Interviewer: The target is a periplasmic heavy metal sensor from Prevotellaceae: MKKSLLTLLFAFAAISMVAHPPHKFDPEQFQAELEKFITAEVSLSQAESAAFFPVYRELRKKQRNIFKQIKHYKHVNPTDNKAAAEAIKQQDKLELEMKELLKDYHNKFMTLLPATTVFQILKAEDKFHRQLFKGKK

The starting design is a 78-residue minibinder: SFREVLRAAARFIQDAVALSETIPDSERPALLSLAWSAFLRFVEAVDANNDDDEDNDRLAQRLYHEFDFFLFDFAESQ

Backbone model:
């Protein structure tokens, strides 16, 4: 166990940043900050936010479940051709499920909001990660 | 380099997921804290090292999502 933590610590050092004390991850605060950022960036009304974010949170939860399965199959080490072929097939199936999930939810979003607004929301998601440490004082 | 940052992040996520399946409960807060710190450093490193490569940008965005997914899933599990 200590050896595994040391391995992760070594990989962390390869990122080549000045060490900072670990900060506690707060999922509720992180989610609230993400939603606040999207709302401000896109100028969502209160009614639009109330309609959109419950569906958005459903998508994120479903994405996490598929991600967990994808990563599980990356740990298998099959020893014969049939086992290897099955692992590849399952990995491909899960990747397709993730893409289909996104397609379905993008369509759901467009039933709630204009497509131009949905497009701006997707751009705001990308921007949020880049601004996590930018301009914070 | 930017590719080295991306490889290190991808490697970290794979190792974190693997460790999360076997790690003792007493060490779970340490792994969560390490993953959160790694995510914040990854975000800083991407901002500092972006090379305008479209494929690298797509990979970086995918890695942001994978960090996010791991952190939420691990924080919620016992």
């Amino acid at each position: 166990m200590k050896k595994s933590l040391l391995t992760l610590l070594f990989a962390f050092a390869a990122i080549s940043m000045v060490a900072h004390p670990p900060h506690k991850f707060d999922p509720e605060q992180f989610q609230a900050e993400l939603e606040k950022f999207i709302t401000a960036e896109v100028s969502l009304s209160q009614a639009e936010s109330a309609a959109f974010f419950p569906v958005y949170r459903e998508l994120r939860k479903k994405q996490r479940n598929i991600f967990k399965q994808i990563k599980h199959y990356k740990h298998v080490n099959p020893t014969d051709n049939k086992a290897a072929a099955e692992a590849i097939k399952q990995q491909d199936k899960l990747e397709l499920e993730m893409k289909e999930l996104l397609k379905d939810y993008h369509n759901k979003f467009m039933t709630l909001l204009p497509a131009t607004t949905v497009f701006q929301i997707l751009k705001a998601e990308d921007k949020f990660h880049r601004q996590l440490f930018k301009g914070k004082k | 380099s930017f590719r080295e940052v991306l490889r290190a992040a991808a490697r970290f996520i794979q190792d974190a997921v693997a460790l999360s399946e076997t790690i003792p409960d007493s060490e779970r807060p340490a792994l969560l804290s390490l993953a959160w710190s790694a995510f914040l450093r990854f975000v800083e490193a991407v901002d500092a090292n972006n090379d305008d490569d479209e494929d690298n940008d797509r990979l970086a965005q995918r890695l942001y999502h994978e960090f996010d997914f791991f952190l939420f899933d691990f924080a919620e599990s016992q």

Where do they meet?

Designer: Mainly along binder helices 2 and 3, which cover the target's hydrophobic Phe25, Phe30, Phe67 and Leu132 and pair acidic side chains with its Arg60, Arg64 and Lys71. The structures and binding effects here are all computed rather than measured, and may be mistaken.

Interviewer: With that design as the baseline, would you expect E27N+L40N+F72P to loosen its hold?

Designer: Yes, the predicted hold loosens greatly, and no reliable pose remains. Binder Phe72 had rested against target Phe25, Pro27 and Phe30. Proline removes that ring and probably disrupts helix 3, though the other substitutions may contribute.

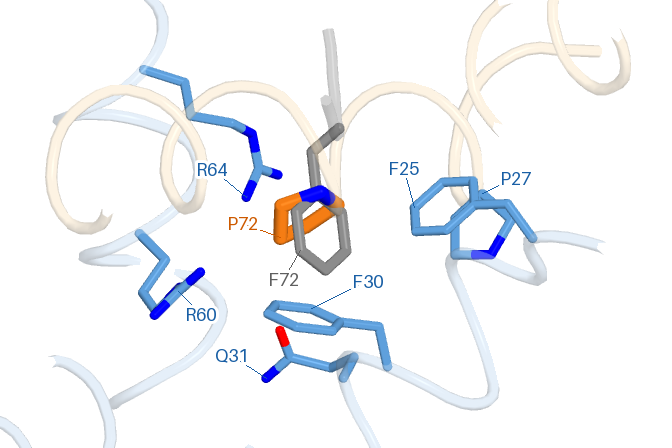
F72P near target Phe25, Pro27 and Phe30, with the old side chain gray, the new one orange and target residues blue. In every panel, a dashed line is a polar contact in that particular model; the description keeps to bonds found in a majority of the models.

Interviewer: Is A18S+E44D+Q61I favourable or unfavourable for binding?

Designer: Unfavourable, as modelled. Binder Ser18 meets target His75, and Ile61 trades target Asp126 for Arg130 and Phe133. The binder's shorter Asp44 no longer reaches Phe133, a plausible cost that this step doesn't isolate.

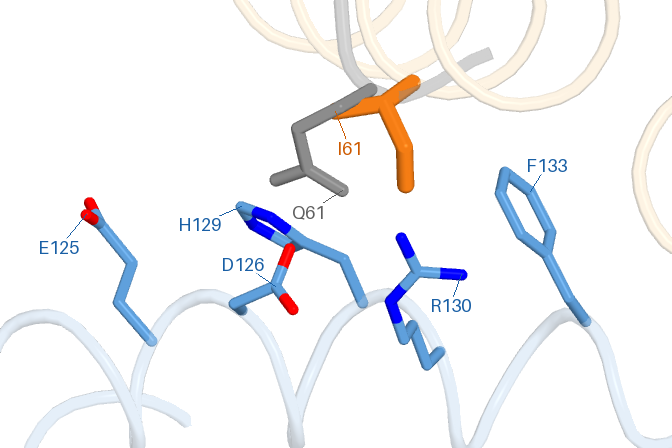
Q61I beside target Asp126, Arg130 and Phe133.

Interviewer: Does L19Q+A38Q+D68P gain or lose affinity?

Designer: It loses a great deal of predicted affinity and cannot be placed with confidence. Binder Ala38 had touched target Phe12, and Asp68 had formed a salt bridge with target Arg60. Proline removes that charge and may distort helix 3.

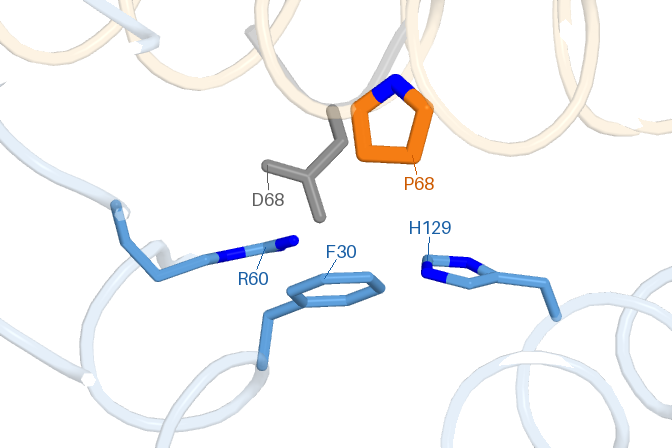
D68P beside target Phe30, Arg60 and His129.

Interviewer: Is F39I better, worse or the same as the baseline?

Designer: Far worse in the prediction, with no dependable pose. Binder Phe39, on helix 2, sits against target Phe30 and Leu132. Isoleucine is hydrophobic too, so the ring's size and shape seem to matter.

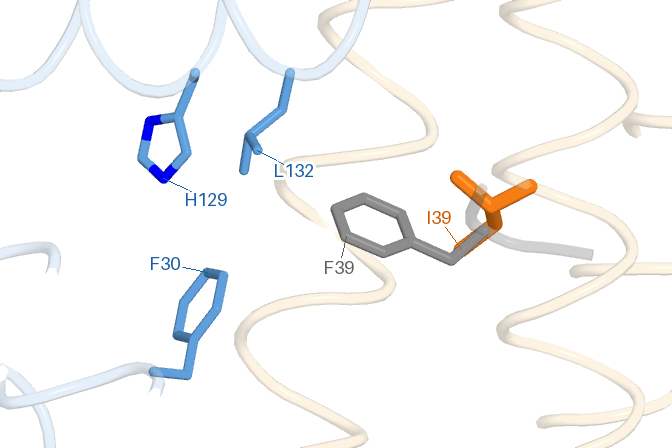
F39I beside target Phe30, His129 and Leu132.

Interviewer: Would swapping the baseline for F69W+F72V improve our hit?

Designer: Yes, a predicted improvement, and it becomes the baseline. On binder helix 3, Trp69 retains target Gln63, Arg64 and Phe67 and adds Met98, while Val72 covers less than phenylalanine did, keeping target Phe25 and Arg64. The larger ring at 69 may supply the gain, but the substitutions come together.

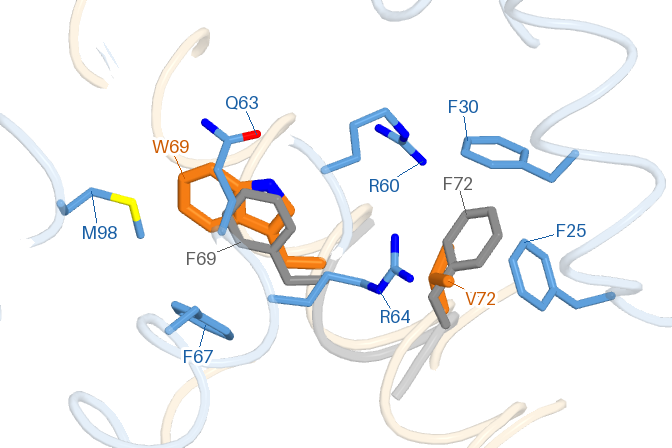
F69W+F72V among target Phe25, Arg64, Phe67 and Met98.

Interviewer: Is V43S an upgrade or a downgrade?

Designer: A computed upgrade, and it carries forward. Valine on binder helix 2 simply leaned on target Arg130. Serine hydrogen-bonds to the target backbone at His129, Arg130 and Phe133, suggesting that a small hydroxyl satisfies polar groups that valine cannot.

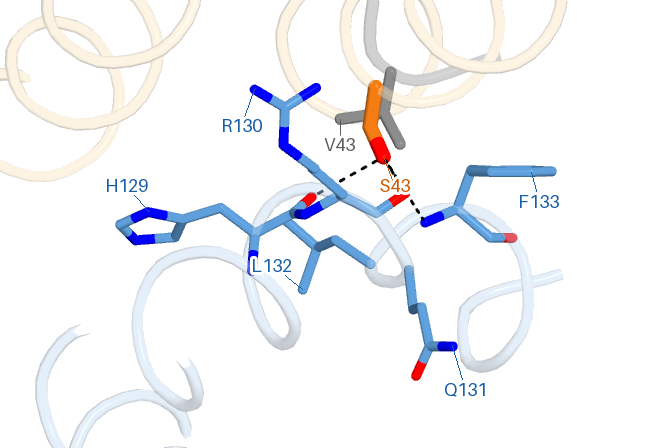
V43S beside target His129, Arg130 and Phe133.

Interviewer: Would you expect F12W+D57P+F70I to loosen the hold?

Designer: Yes, sharply, and the prediction offers no trustworthy pose. Binder Phe12 had touched the target's Leu8 and Phe12, and Asp57 had paired with target Arg130. Crowding by tryptophan or a proline in helix 3 could be responsible.

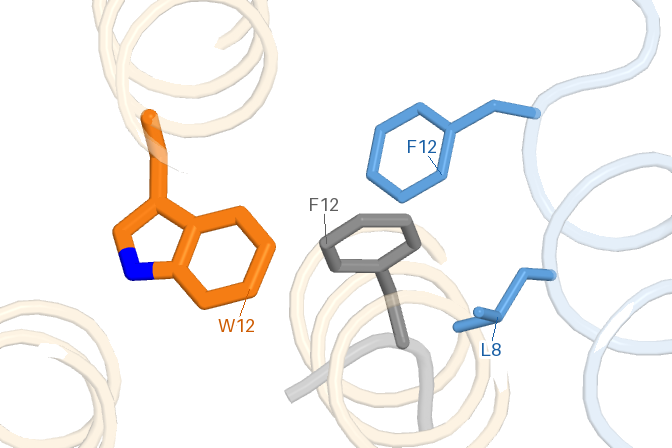
F12W laid onto the earlier design's pose, near target Leu8 and Phe12.

Interviewer: State whether L40Y+R62Q is favourable or unfavourable.

Designer: Neither; it looks neutral in the model, so the baseline stays. Binder Tyr40 exchanges leucine's contacts with target Leu132 and Lys136 for Phe133 and more of the stretch from Ala19 to Pro22. Binder Gln62 loses the salt bridge to target Glu95. Gains and losses may cancel.

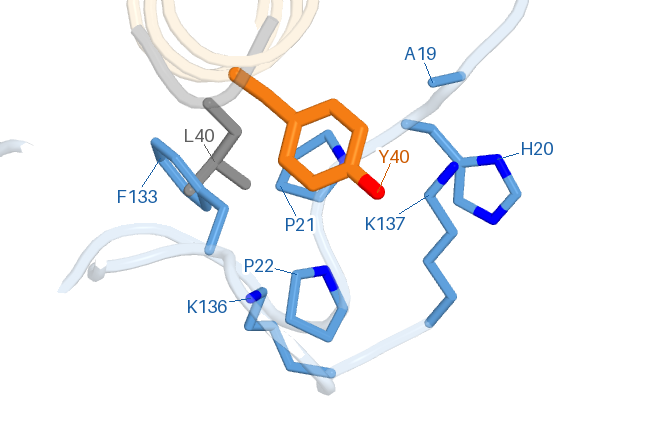
L40Y beside target His20, Pro21, Pro22 and Phe133.

Interviewer: Tell me whether F39N+A75L gains or loses affinity.

Designer: Predicted affinity falls steeply, leaving no convincing pose. Binder Ala75 had fitted against target Phe25 and Pro27, where leucine might crowd. Losing the binder's Phe39 ring could be enough, however, given the result for F39I alone.

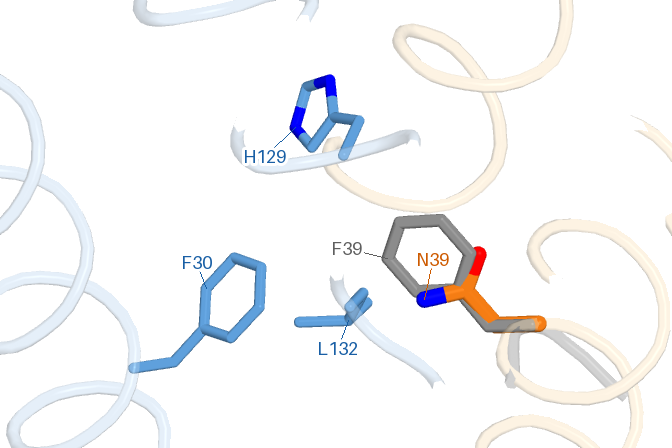
F39N laid onto the earlier design's pose, near target Phe30, His129 and Leu132.

Interviewer: Is S37I+R41A+D57E better, worse or the same?

Designer: About the same, as computed, and it isn't kept. The pose shifts, with binder Ile37 meeting target Ala14 and Met17, and Ala41 meeting target Phe10. Binder Glu57 only grazes target Arg130, so the new packing may offset a lost salt bridge.

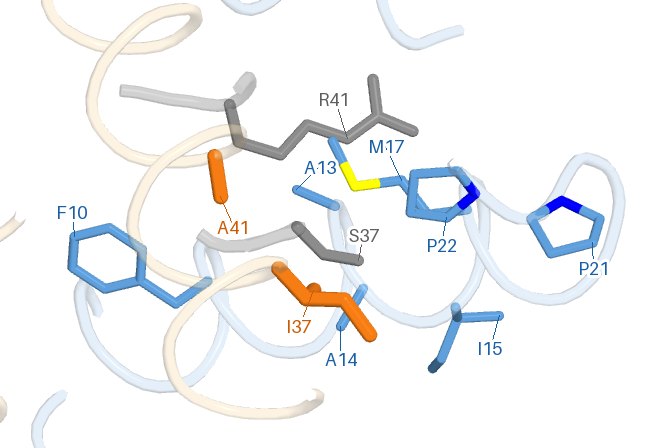
S37I+R41A near target Phe10, Ala14 and Met17.

Interviewer: Would switching to D68A improve our hit?

Designer: No, it is a large predicted setback. Binder Asp68 forms a salt bridge with target Arg60 and a hydrogen bond with His129, whereas alanine keeps only the contact with target Phe30. Alanine suits helices, so the missing polar interactions are the likely cause.

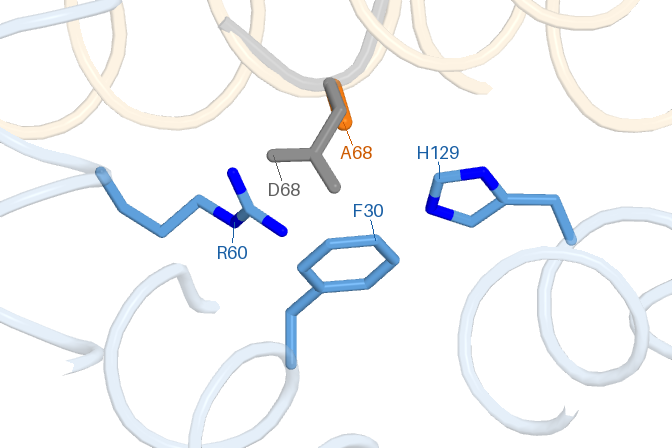
D68A beside target Phe30, Arg60 and His129.

Interviewer: Is Q14D+A18R+Y64L an upgrade or a downgrade?

Designer: An upgrade in the model, and the new baseline. On binder helix 1, Asp14 replaces a hydrogen bond to target His75 with salt bridges to Lys71 and Lys74. Binder Arg18 touches His75 as alanine did, and Leu64 keeps target His129 but loses Arg130. Matching the lysines' charge is a plausible explanation, though this step cannot apportion credit.

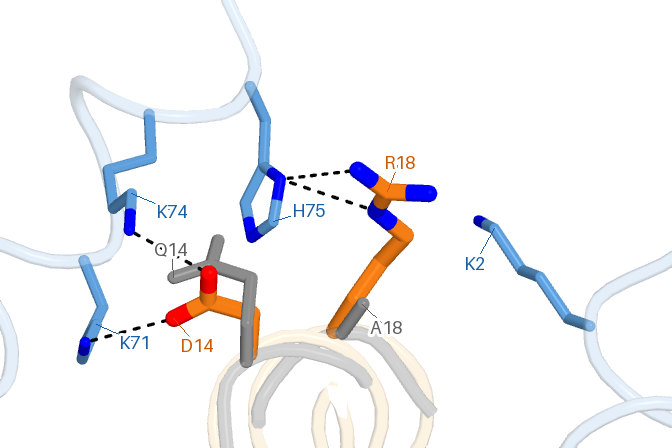
Q14D+A18R beside target Lys71, Lys74 and His75.

Interviewer: Would you expect E44L+L64M to loosen the hold?

Designer: No, the predicted hold is essentially unchanged, and the baseline stands. Binder Leu44 touches target Phe133 as glutamate did, while Met64 keeps target His129 and adds Arg130. Reach may matter more than charge at position 44.

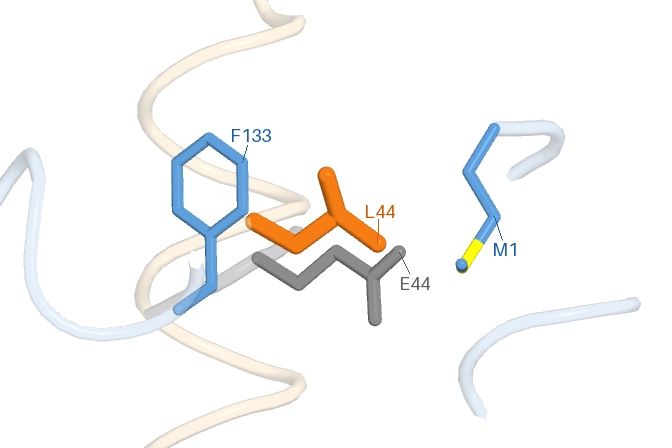
E44L with target Met1 and Phe133.

Interviewer: Is L71V favourable or unfavourable?

Designer: Neither; it is predicted to be neutral, so leucine stays. Both side chains reach target Phe25 from binder helix 3, and the smaller hydrophobic group apparently suffices.

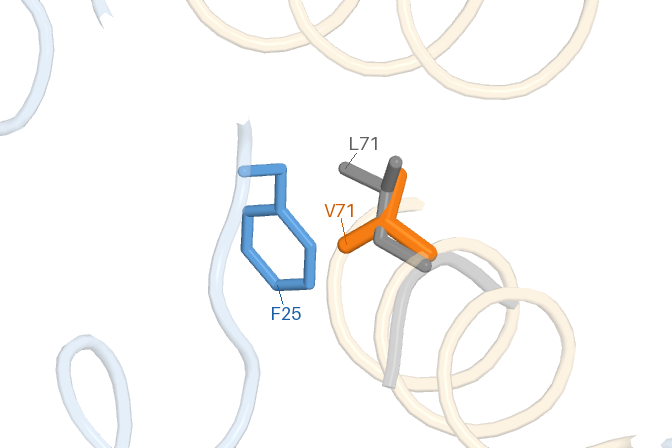
L71V beside target Phe25.

Interviewer: Does V17A+L19A+R41Q gain or lose affinity?

Designer: Neither; expected affinity is about level, and the variant is set aside. Binder Ala17 keeps target Lys71 but loses Phe67, and Gln41 merely brushes target Phe12 and Ser16, where arginine had packed. Binder position 19 makes no lasting contact either way. The lost contacts may be peripheral, or offset by a new hydrogen bond from binder Glu21 to target His72.

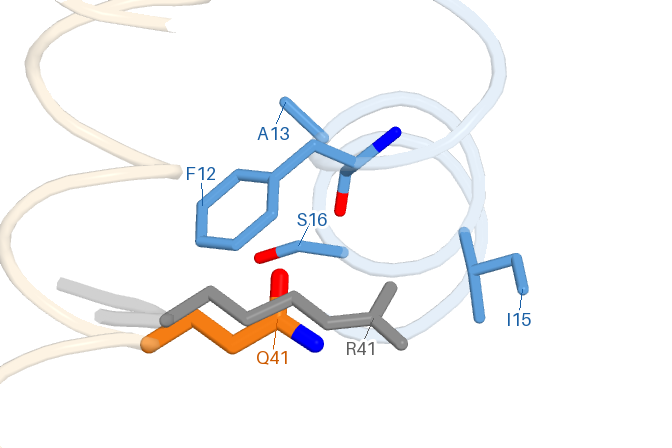
R41Q near target Phe12, Ala13 and Ser16.

Interviewer: Is R18A+L34V+Q61R better, worse or the same as the baseline?

Designer: Much the same in the prediction, so it isn't adopted. Binder Ala18 lets go of target His75, and Val34 loses a faint touch on target Leu9. Binder Arg61 rests on target Asp126 but approaches the similarly charged Arg130. Arginine at 18 seems dispensable, at least in this combination.

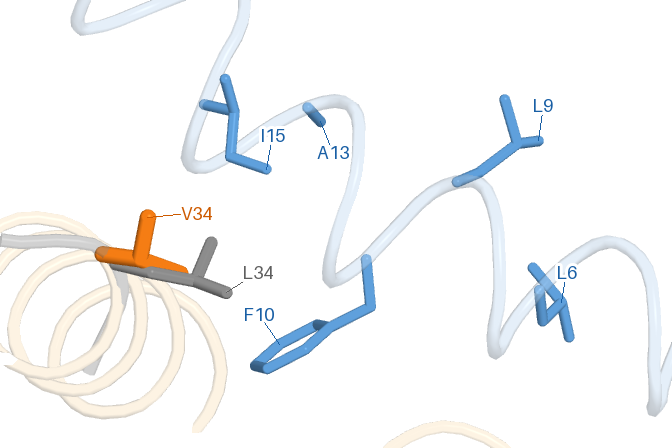
L34V near target Leu6, Leu9 and Phe10.

Interviewer: Which design comes out best overall?

Designer: The one carrying Q14D+A18R+V43S+Y64L+F69W+F72V, which has a confidently modelled interface and is predicted to bind far better than the start: SFREVLRAAARFIDDAVRLSETIPDSERPALLSLAWSAFLRFSEAVDANNDDDEDNDRLAQRLLHEFDWFLVDFAESQ

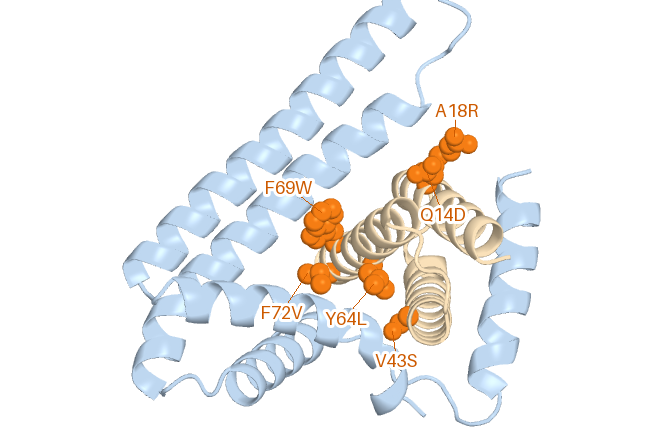
The whole final complex, with the target pale blue, the binder pale orange and side chains that differ from the start as orange spheres.

Interviewer: What does this target want from a binder?

Designer: The clearest predicted preferences come from single substitutions. They favour an aromatic ring at binder position 39 against target Phe30 and Leu132, an acid at 68 for target Arg60 and His129, and a small hydroxyl at 43 for the target backbone around Arg130.

With less certainty, because the substitutions come in groups, they favour tryptophan at binder position 69 reaching target Met98, alongside valine at 72, and an acid at 14 facing target Lys71 and Lys74. Binder position 71 accepts leucine or valine, and 17, 41 and 62 appear tolerant.

The predictions argue against removing the ring at 39, stripping the acid from 68, or putting proline into binder helix 3. Extra packing at the edges need not help, particularly when it comes with the loss of a salt bridge.